# Side-chain replacements in a nanobody against a putative quinol monooxygenase

The target was a putative quinol monooxygenase from Alphaproteobacteria, possibly one domain of a larger protein. Its binding site combined helices, strands and a loop, mixing hydrophobic and charged side chains.

Target sequence: MTQRDQLTAAEIRLIAIVQAKPGHEEAVADILKGAVELSRNEEGCLEYSLHRDREAAGRFVFIECWANADALAAHEQTAHFLHLGELLPQHIDGAVDILKLQSLY

Starting nanobody (VHH): QVQLVESGGGLVQVGGSLRLSCVVSGSFDSIAKMGWYRQAPGKRREMVADIVLSIFTSYAGSVKGRFTISRDNAKKTSYLQMNNVKPEDTGVYYCRLTDDGDYWGQGTQVTVSS

The two are predicted to dock like this:
Amino acid sequence: MTQRDQLTAAEIRLIAIVQAKPGHEEAVADILKGAVELSRNEEGCLEYSLHRDREAAGRFVFIECWANADALAAHEQTAHFLHLGELLPQHIDGAVDILKLQSLY
Amino acid sequence: QVQLVESGGGLVQVGGSLRLSCVVSGSFDSIAKMGWYRQAPGKRREMVADIVLSIFTSYAGSVKGRFTISRDNAKKTSYLQMNNVKPEDTGVYYCRLTDDGDYWGQGTQVTVSS
Repeated sequence: MTQRDQLTAAEIRLIAIVQAKPGHEEAVADILKGAVELSRNEEGCLEYSLHRDREAAGRFVFIECWANADALAAHEQTAHFLHLGELLPQHIDGAVDILKLQSLY
Repeated sequence: QVQLVESGGGLVQVGGSLRLSCVVSGSFDSIAKMGWYRQAPGKRREMVADIVLSIFTSYAGSVKGRFTISRDNAKKTSYLQMNNVKPEDTGVYYCRLTDDGDYWGQGTQVTVSS
């Protein structure tokens, strides 16, 4: 059994953290919001929500869950996901930070 | 079992270009972070670039605007396009994959000559 087979059978849960450049906070918010509804409508999207850090107005957080690796791979090929890659670089500071989560309960 | 094999290193003239490739054998997932690091003689290994989810990139300040990282998940490959190279870019370049483990390639030598 390959790791790919196991990932296809398992949910993928992640946190994506986006840091806006100073003064670009609302531009980033608008760009990120543009992807939310389309992402939620994708087959295999179990959770996709966008949040702003209450103590750091330029820090945005996606909380995501995908049914399997194939669903996430399909998400990465959508126009709305690729559009984020076109728009975000001029407005964000540093890398998008991804936390891959293992549920413990 | 995951292995990373770099290729594309070699000798390049100042101001020239070079493209490095890193092929992953074995399994990896699409949320794995792929990166390139480098080490010059007598110096610490330093981050050059990384990429996650195929479109989110980050670069060391010394290479911004000159180097571009990309990845092709179907080919399990990371690329580092090095343009306008400088003598300080000389070193051994290492591919890195971070997922539920942390994996490094053997390194490929890049030598910038005038």

All structures and outcomes here were computed, not measured. Residues are numbered sequentially along each chain, rather than by an antibody scheme.

The binder initially made most of its contacts through CDR2, one of its three binding loops, which met the target's Glu76 and hydrophobic residues including Phe81, Val96 and Ile98. Each candidate was made from, and compared with, the best design so far.

## D29M, L53D and F56W

With D29M in CDR1 and L53D and F56W in CDR2, the predicted interaction was severely undermined. Binder Leu53 had rested against the target's Glu76 and Ile98, and binder Phe56 against Phe81 and Val96, while Asp29 had no stable partner. The candidate could not be placed reliably on the target. Aspartate may have been repelled by Glu76, but no single replacement could be blamed.

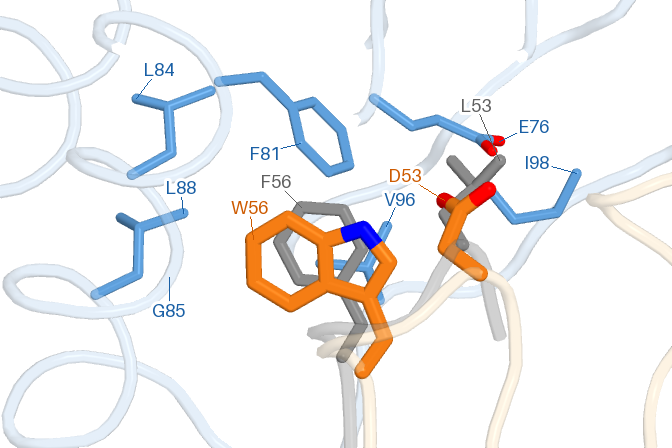
F56W and L53D near the target's Glu76, Phe81, Val96 and Ile98, with old side chains gray, new ones orange and target residues blue. In every panel, a dashed line is a polar contact in that particular model; the text counts only contacts that most of the models share.

## T98S

Adding T98S was expected to make little difference to binding. Neither threonine nor serine at this CDR3 position held a lasting contact with the target, so the lost methyl group probably mattered little.

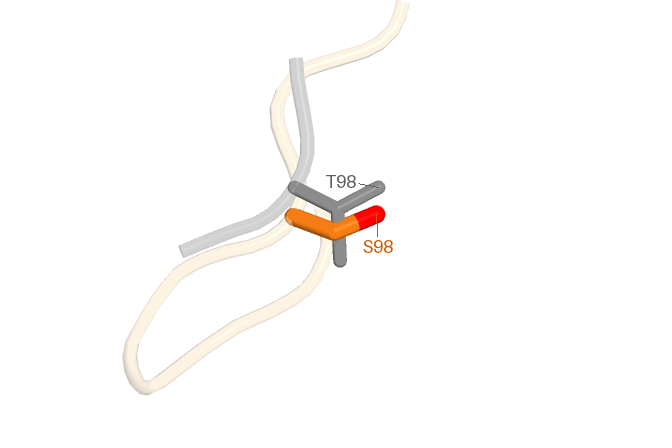
T98S, with no target residue close enough to be drawn.

## S54N

For S54N, predicted binding moved downward. Binder Ser54 had hydrogen-bonded to the target's Glu76, whereas the asparagine version had no dependable docking position. Asparagine can also donate hydrogen bonds, so its longer, differently shaped side chain may have been the difficulty.

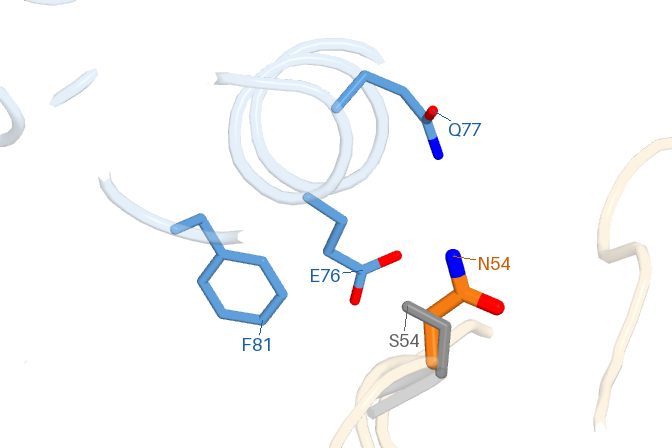
S54N beside the target's Glu76, Gln77 and Phe81.

## L53R, S54T and G101D

Following L53R, S54T and G101D, the complex showed essentially unchanged predicted binding. Binder Arg53 formed salt bridges with the target's Glu64 and Glu76 and added contact with Phe81, while binder Asp100 paired with target Lys100. However, Thr54 lost serine's hydrogen bond, and CDR3 position 101 stayed out of contact. Gains and losses may have cancelled.

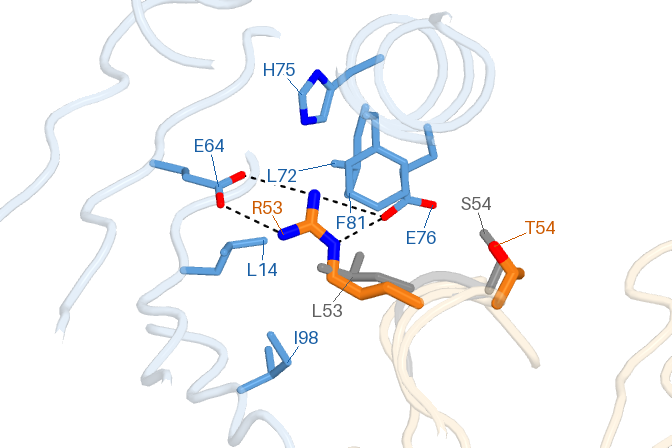
L53R and S54T near the target's Glu64, Glu76, Phe81 and Ile98.

## I31Q, S54H and F56L

Put simply, I31Q, S54H and F56L were predicted to make the binder stick far less tightly. They altered the side chains that had met the target's Lys100 (from CDR1), Glu76, and Phe81 and Val96, respectively. No convincing complex emerged, and their separate effects remained unknown.

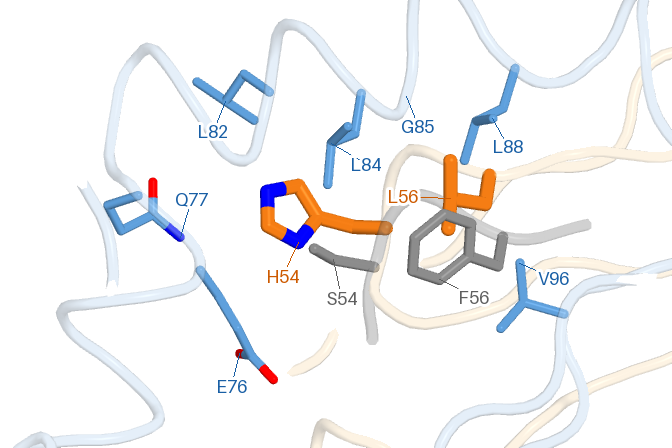
F56L and S54H near the target's Glu76, Leu84, Leu88 and Val96.

## L53R

When L53R went in alone, computed affinity held. Arginine again bridged to the target's Glu64 and Glu76 and lay against Phe81 and Ile98. The binder's Asp29 and Ile31 gained contact with target Lys100 and Leu14, respectively, but its Ser30 and Ser54 lost their hydrogen bonds to Glu76. The new salt bridges apparently substituted for existing interactions.

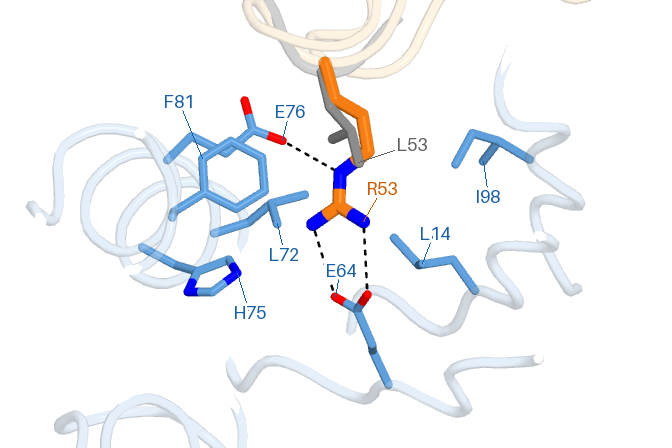
L53R among the target's Glu64, Glu76, Phe81 and Ile98.

## D100E

D100E left the modelled interaction largely undisturbed. In CDR3, binder Asp100 had only grazed the target's Lys100. Glutamate kept the charge and extended its reach, yet found no consistent partner.

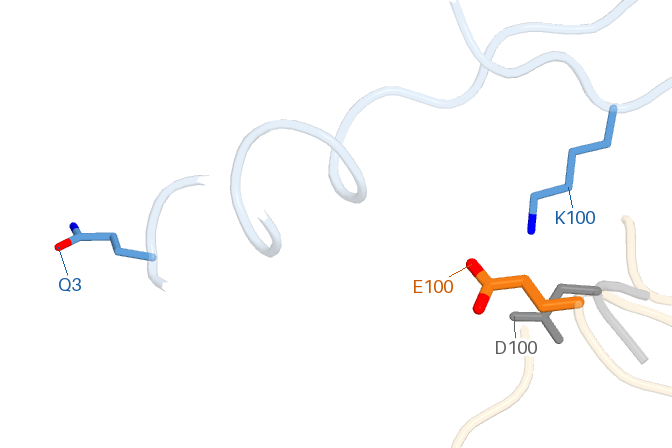
D100E near the target's Gln3 and Lys100.

## S54T

Adding S54T was expected to leave binding about the same. Threonine only brushed the target's Glu76 and Phe81. The binder lost the hydrogen bonds from positions 30 and 54 to Glu76, along with Leu53's contact with target Ile98. Serine's hydrogen bond therefore seemed dispensable, and its loss alone would not explain the asparagine result.

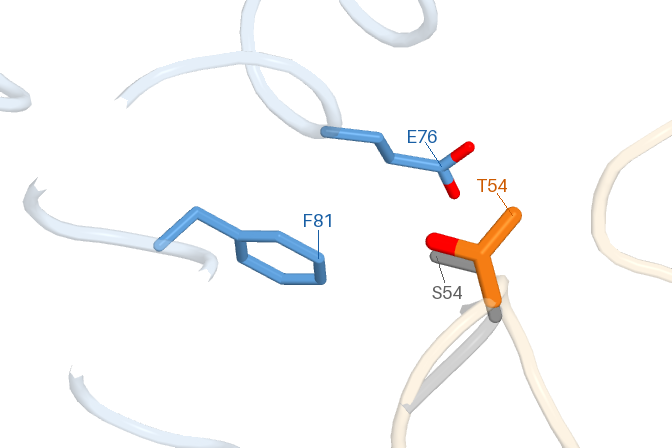
S54T beside the target's Glu76 and Phe81.

## D99H

With D99H, the direction of predicted binding was downward. Asp99 in the binder's CDR3 had made only glancing contact with the target's Lys100, yet the histidine version had no well-defined placement. Removing a negative charge near that lysine may have cost an attraction, which can act without close contact.

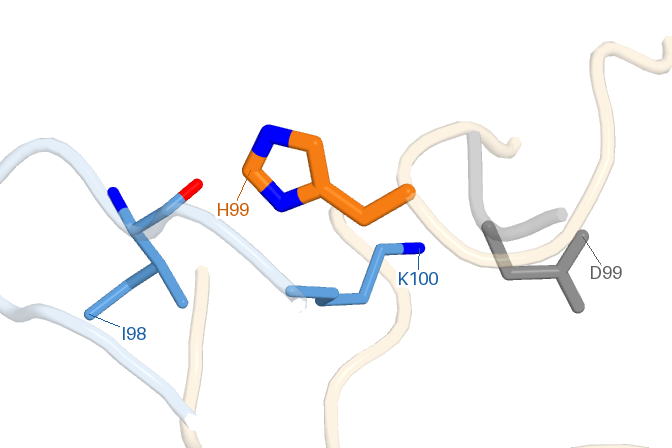
D99H laid onto the earlier design's pose, near the target's Ile98 and Lys100.

## I55E

Following I55E, the complex showed greatly impaired predicted binding. Binder Ile55 had nestled against Phe81, Leu84 and Gly85 on a target helix. With glutamate, no trustworthy arrangement was found, plausibly because burying a charge on a nonpolar surface strips away its water without supplying a partner.

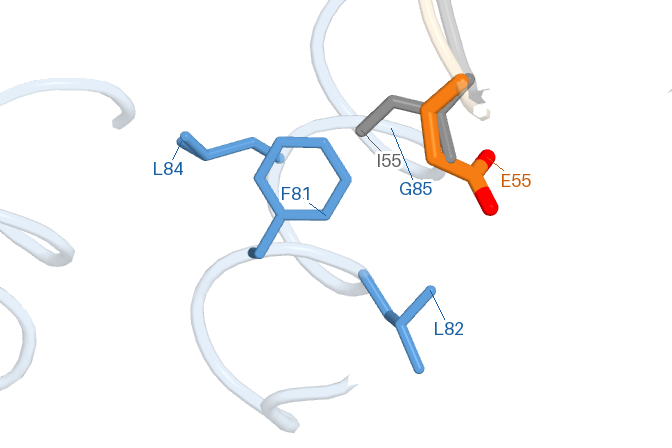
I55E against the target's Phe81, Leu82, Leu84 and Gly85.

## I31W

In plain terms, I31W was predicted to make the binder hold on much less tightly. Binder Ile31 had leaned on the target's Lys100, and the tryptophan version could not be docked with confidence. Both side chains are hydrophobic, so the bulky double ring was a likely culprit. After all these candidates, the starting nanobody was still the best design so far.

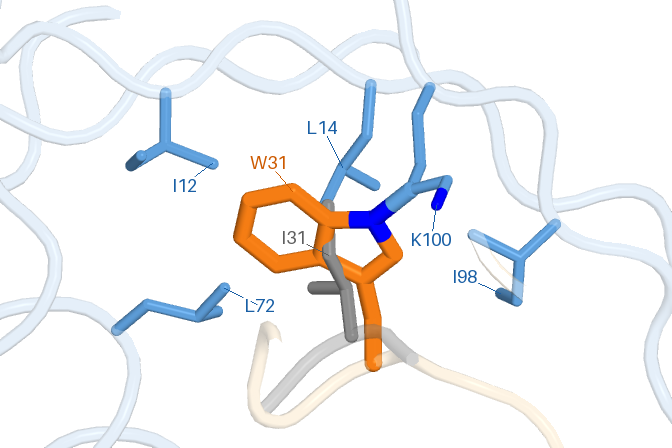
I31W near the target's Leu14, Leu72 and Lys100.

## F56Y

When F56Y was introduced, predicted affinity rose. Tyrosine kept phenylalanine's contacts with the target's Phe81 and Val96 and added Ile98. Binder Ile55 now reached target Leu82, and binder Ser54's bonding to Glu76 shifted to involve backbone atoms. The binder lost Ser30's hydrogen bond and Leu53's contact with Ile98.

No hydrogen bond appeared for the new hydroxyl, so the benefit may have come from a better-seated CDR2. F56Y was carried forward.

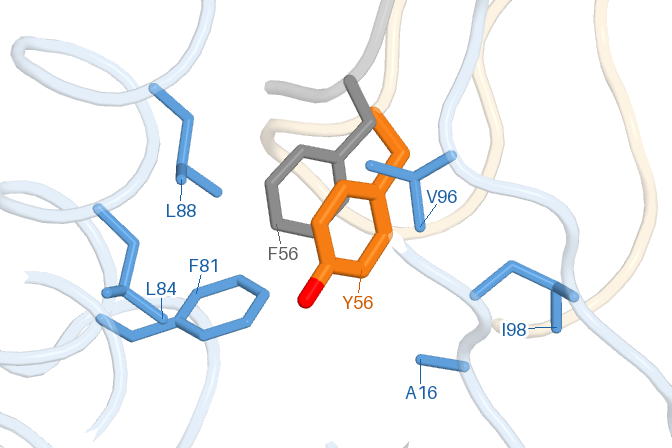
F56Y among the target's Phe81, Leu88, Val96 and Ile98.

## L53E

Due to L53E, the predicted interaction was badly weakened. In the Tyr56 design, binder Leu53 had touched the target's Leu72, Glu76 and Phe81. The glutamate version had no credible bound position. It probably sacrificed hydrophobic contact while bringing a negative charge close to Glu76.

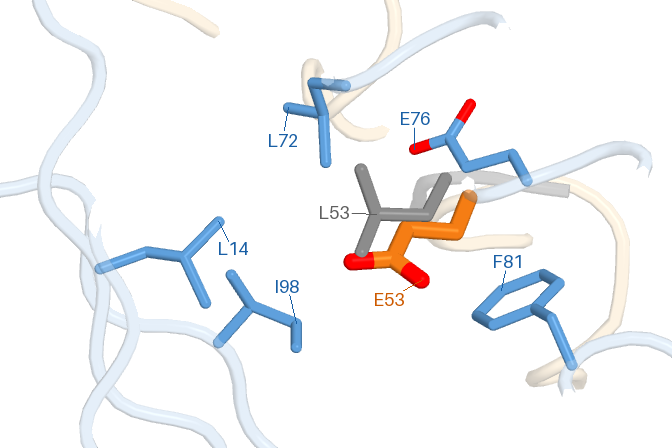
L53E near the target's Leu72, Glu76 and Phe81.

## S54T with Tyr56 present

Adding S54T to this design was expected to make binding no different. Threonine preserved the backbone-mediated hydrogen bonds with the target's Glu76 and also pressed against that residue. The extra methyl group seemed tolerated without being useful, and Ser54 stayed.

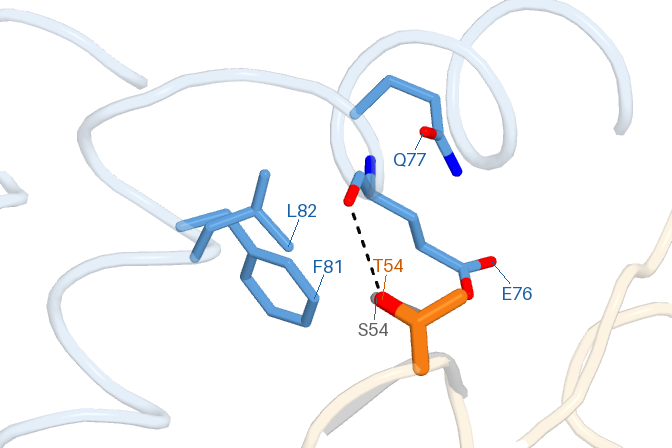
S54T near the target's Glu76, Gln77, Phe81 and Leu82.

## I31L, L53R and S54T

For I31L, L53R and S54T together, predicted binding moved upward. Binder Leu31 kept the contact with target Lys100 and added Leu14 and Leu72. Binder Arg53 made salt bridges with Glu64 and Glu76 and lay along Phe81 and Ile98. Meanwhile, Thr54 gave up the hydrogen bonds to Glu76, and binder Tyr56 lost touch with Phe81 and Ile98.

Leucine's different branching may have suited the nonpolar patch, but I31L was never tested alone, nor L53R alone with Tyr56. Credit belonged to the combination, and all three were carried forward.

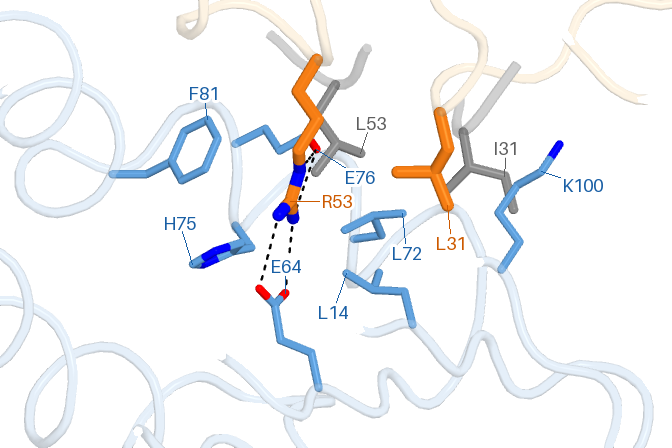
L53R and I31L near the target's Leu14, Glu64, Leu72, Glu76 and Lys100.

## D29L

Following D29L, the complex showed sharply impaired predicted binding. Binder Asp29, initially without a stable partner, had by now formed a salt bridge with the target's Lys100. Leucine could not supply that charge, which may explain why its placement on the target was uncertain.

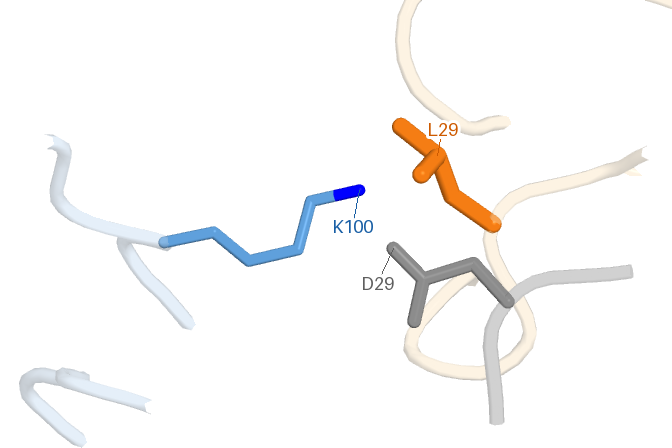
D29L laid onto the earlier design's pose, beside the target's Lys100.

## R53S

Simply put, R53S was predicted to loosen the binder's grip greatly. Serine hydrogen-bonded to the target's Glu76, and binder Ser58 regained contact with target Ala95. Gone were arginine's salt bridges and its packing against Phe81 and Ile98. Because uncharged leucine had served well earlier, lost bulk probably mattered alongside lost charge.

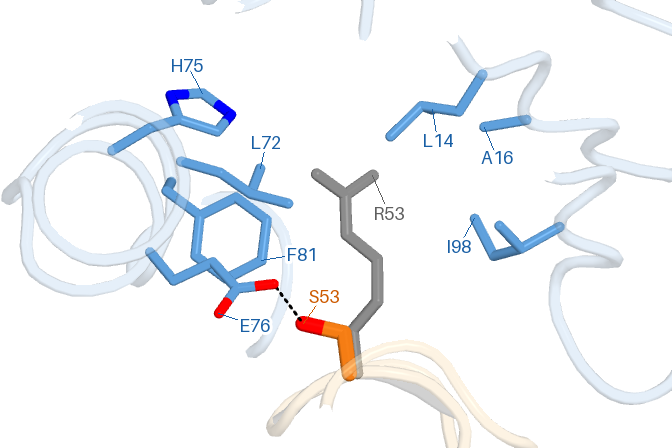
R53S near the target's Leu72, Glu76, Phe81 and Ile98.

## F28Y

When F28Y went into the binder, computed affinity rose. Neither ring at this CDR1 position made persistent contact with the target, so the contacts did not explain the gain. An effect on loop shape was possible but unproven. F28Y was carried forward.

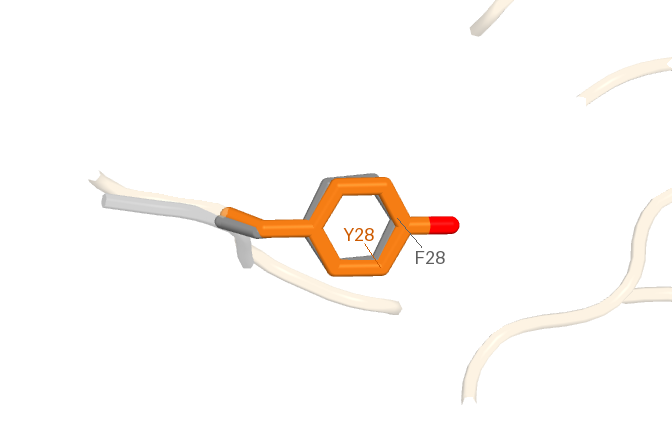
F28Y, with no target residue near enough to be shown.

## R53S, T54I and I55V

With R53S, T54I and I55V, the modelled interaction was heavily undermined, and no reliable complex was obtained. Serine again removed the salt bridges to the target's Glu64 and Glu76. Isoleucine replaced a threonine that only skimmed the target, and valine shortened the side chain covering target Phe81, Leu82, Leu84 and Gly85. R53S had been very damaging alone, so the other two could not be judged.

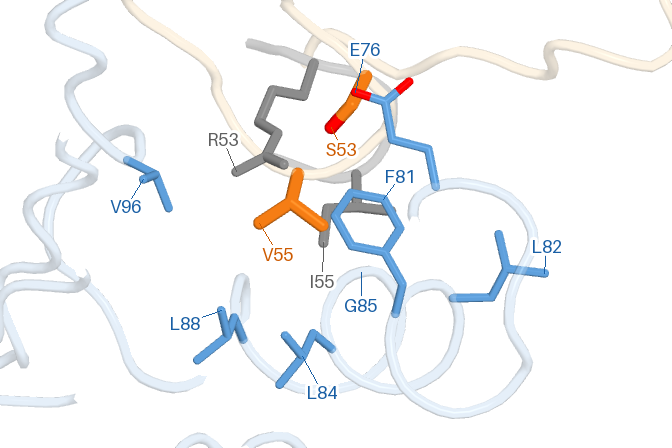
R53S and I55V near the target's Glu76, Phe81, Leu84 and Gly85.

## The final design and what this target wants

The best design overall carried F28Y, I31L, L53R, S54T and F56Y. It was predicted to bind far better than the starting nanobody, although its modelled interface was only moderately certain.

Final sequence: QVQLVESGGGLVQVGGSLRLSCVVSGSYDSLAKMGWYRQAPGKRREMVADIVRTIYTSYAGSVKGRFTISRDNAKKTSYLQMNNVKPEDTGVYYCRLTDDGDYWGQGTQVTVSS

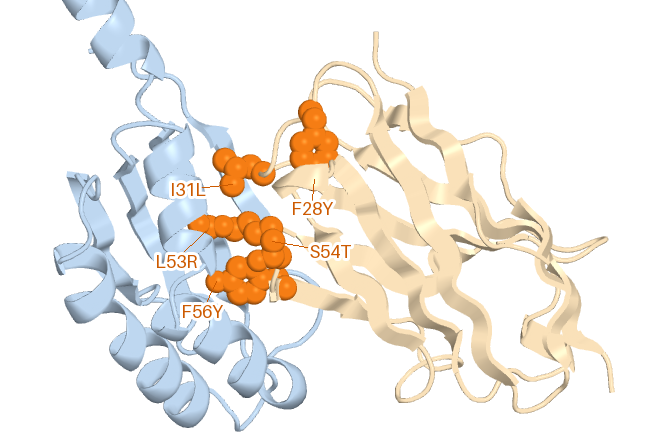
The final complex, with the target pale blue, the binder pale orange and side chains differing from the start as orange spheres.

The predictions favored a hydrophobic CDR2 core. Binder Ile55 covered the target's Phe81, Leu82, Leu84 and Gly85, Val52 met Ile98, and Tyr56, preferred over phenylalanine, finished against Leu88 and Val96. Position 53 suited a substantial side chain, either leucine or an arginine that combined packing with salt bridges to target Glu64 and Glu76. Position 54 accepted serine or threonine.

Around this core, the predictions favored a medium-sized aliphatic residue at binder position 31, facing target Leu14, Leu72 and Lys100, and aspartates at binder positions 29 and 99 to pair with that lysine. Tyrosine was preferred at binder position 28 for reasons that remained unclear.

The replacements they disfavored in the binder were glutamate at 53 or 55, serine at 53, asparagine at 54, tryptophan at 31, and those that removed the negative charge at 29 or 99.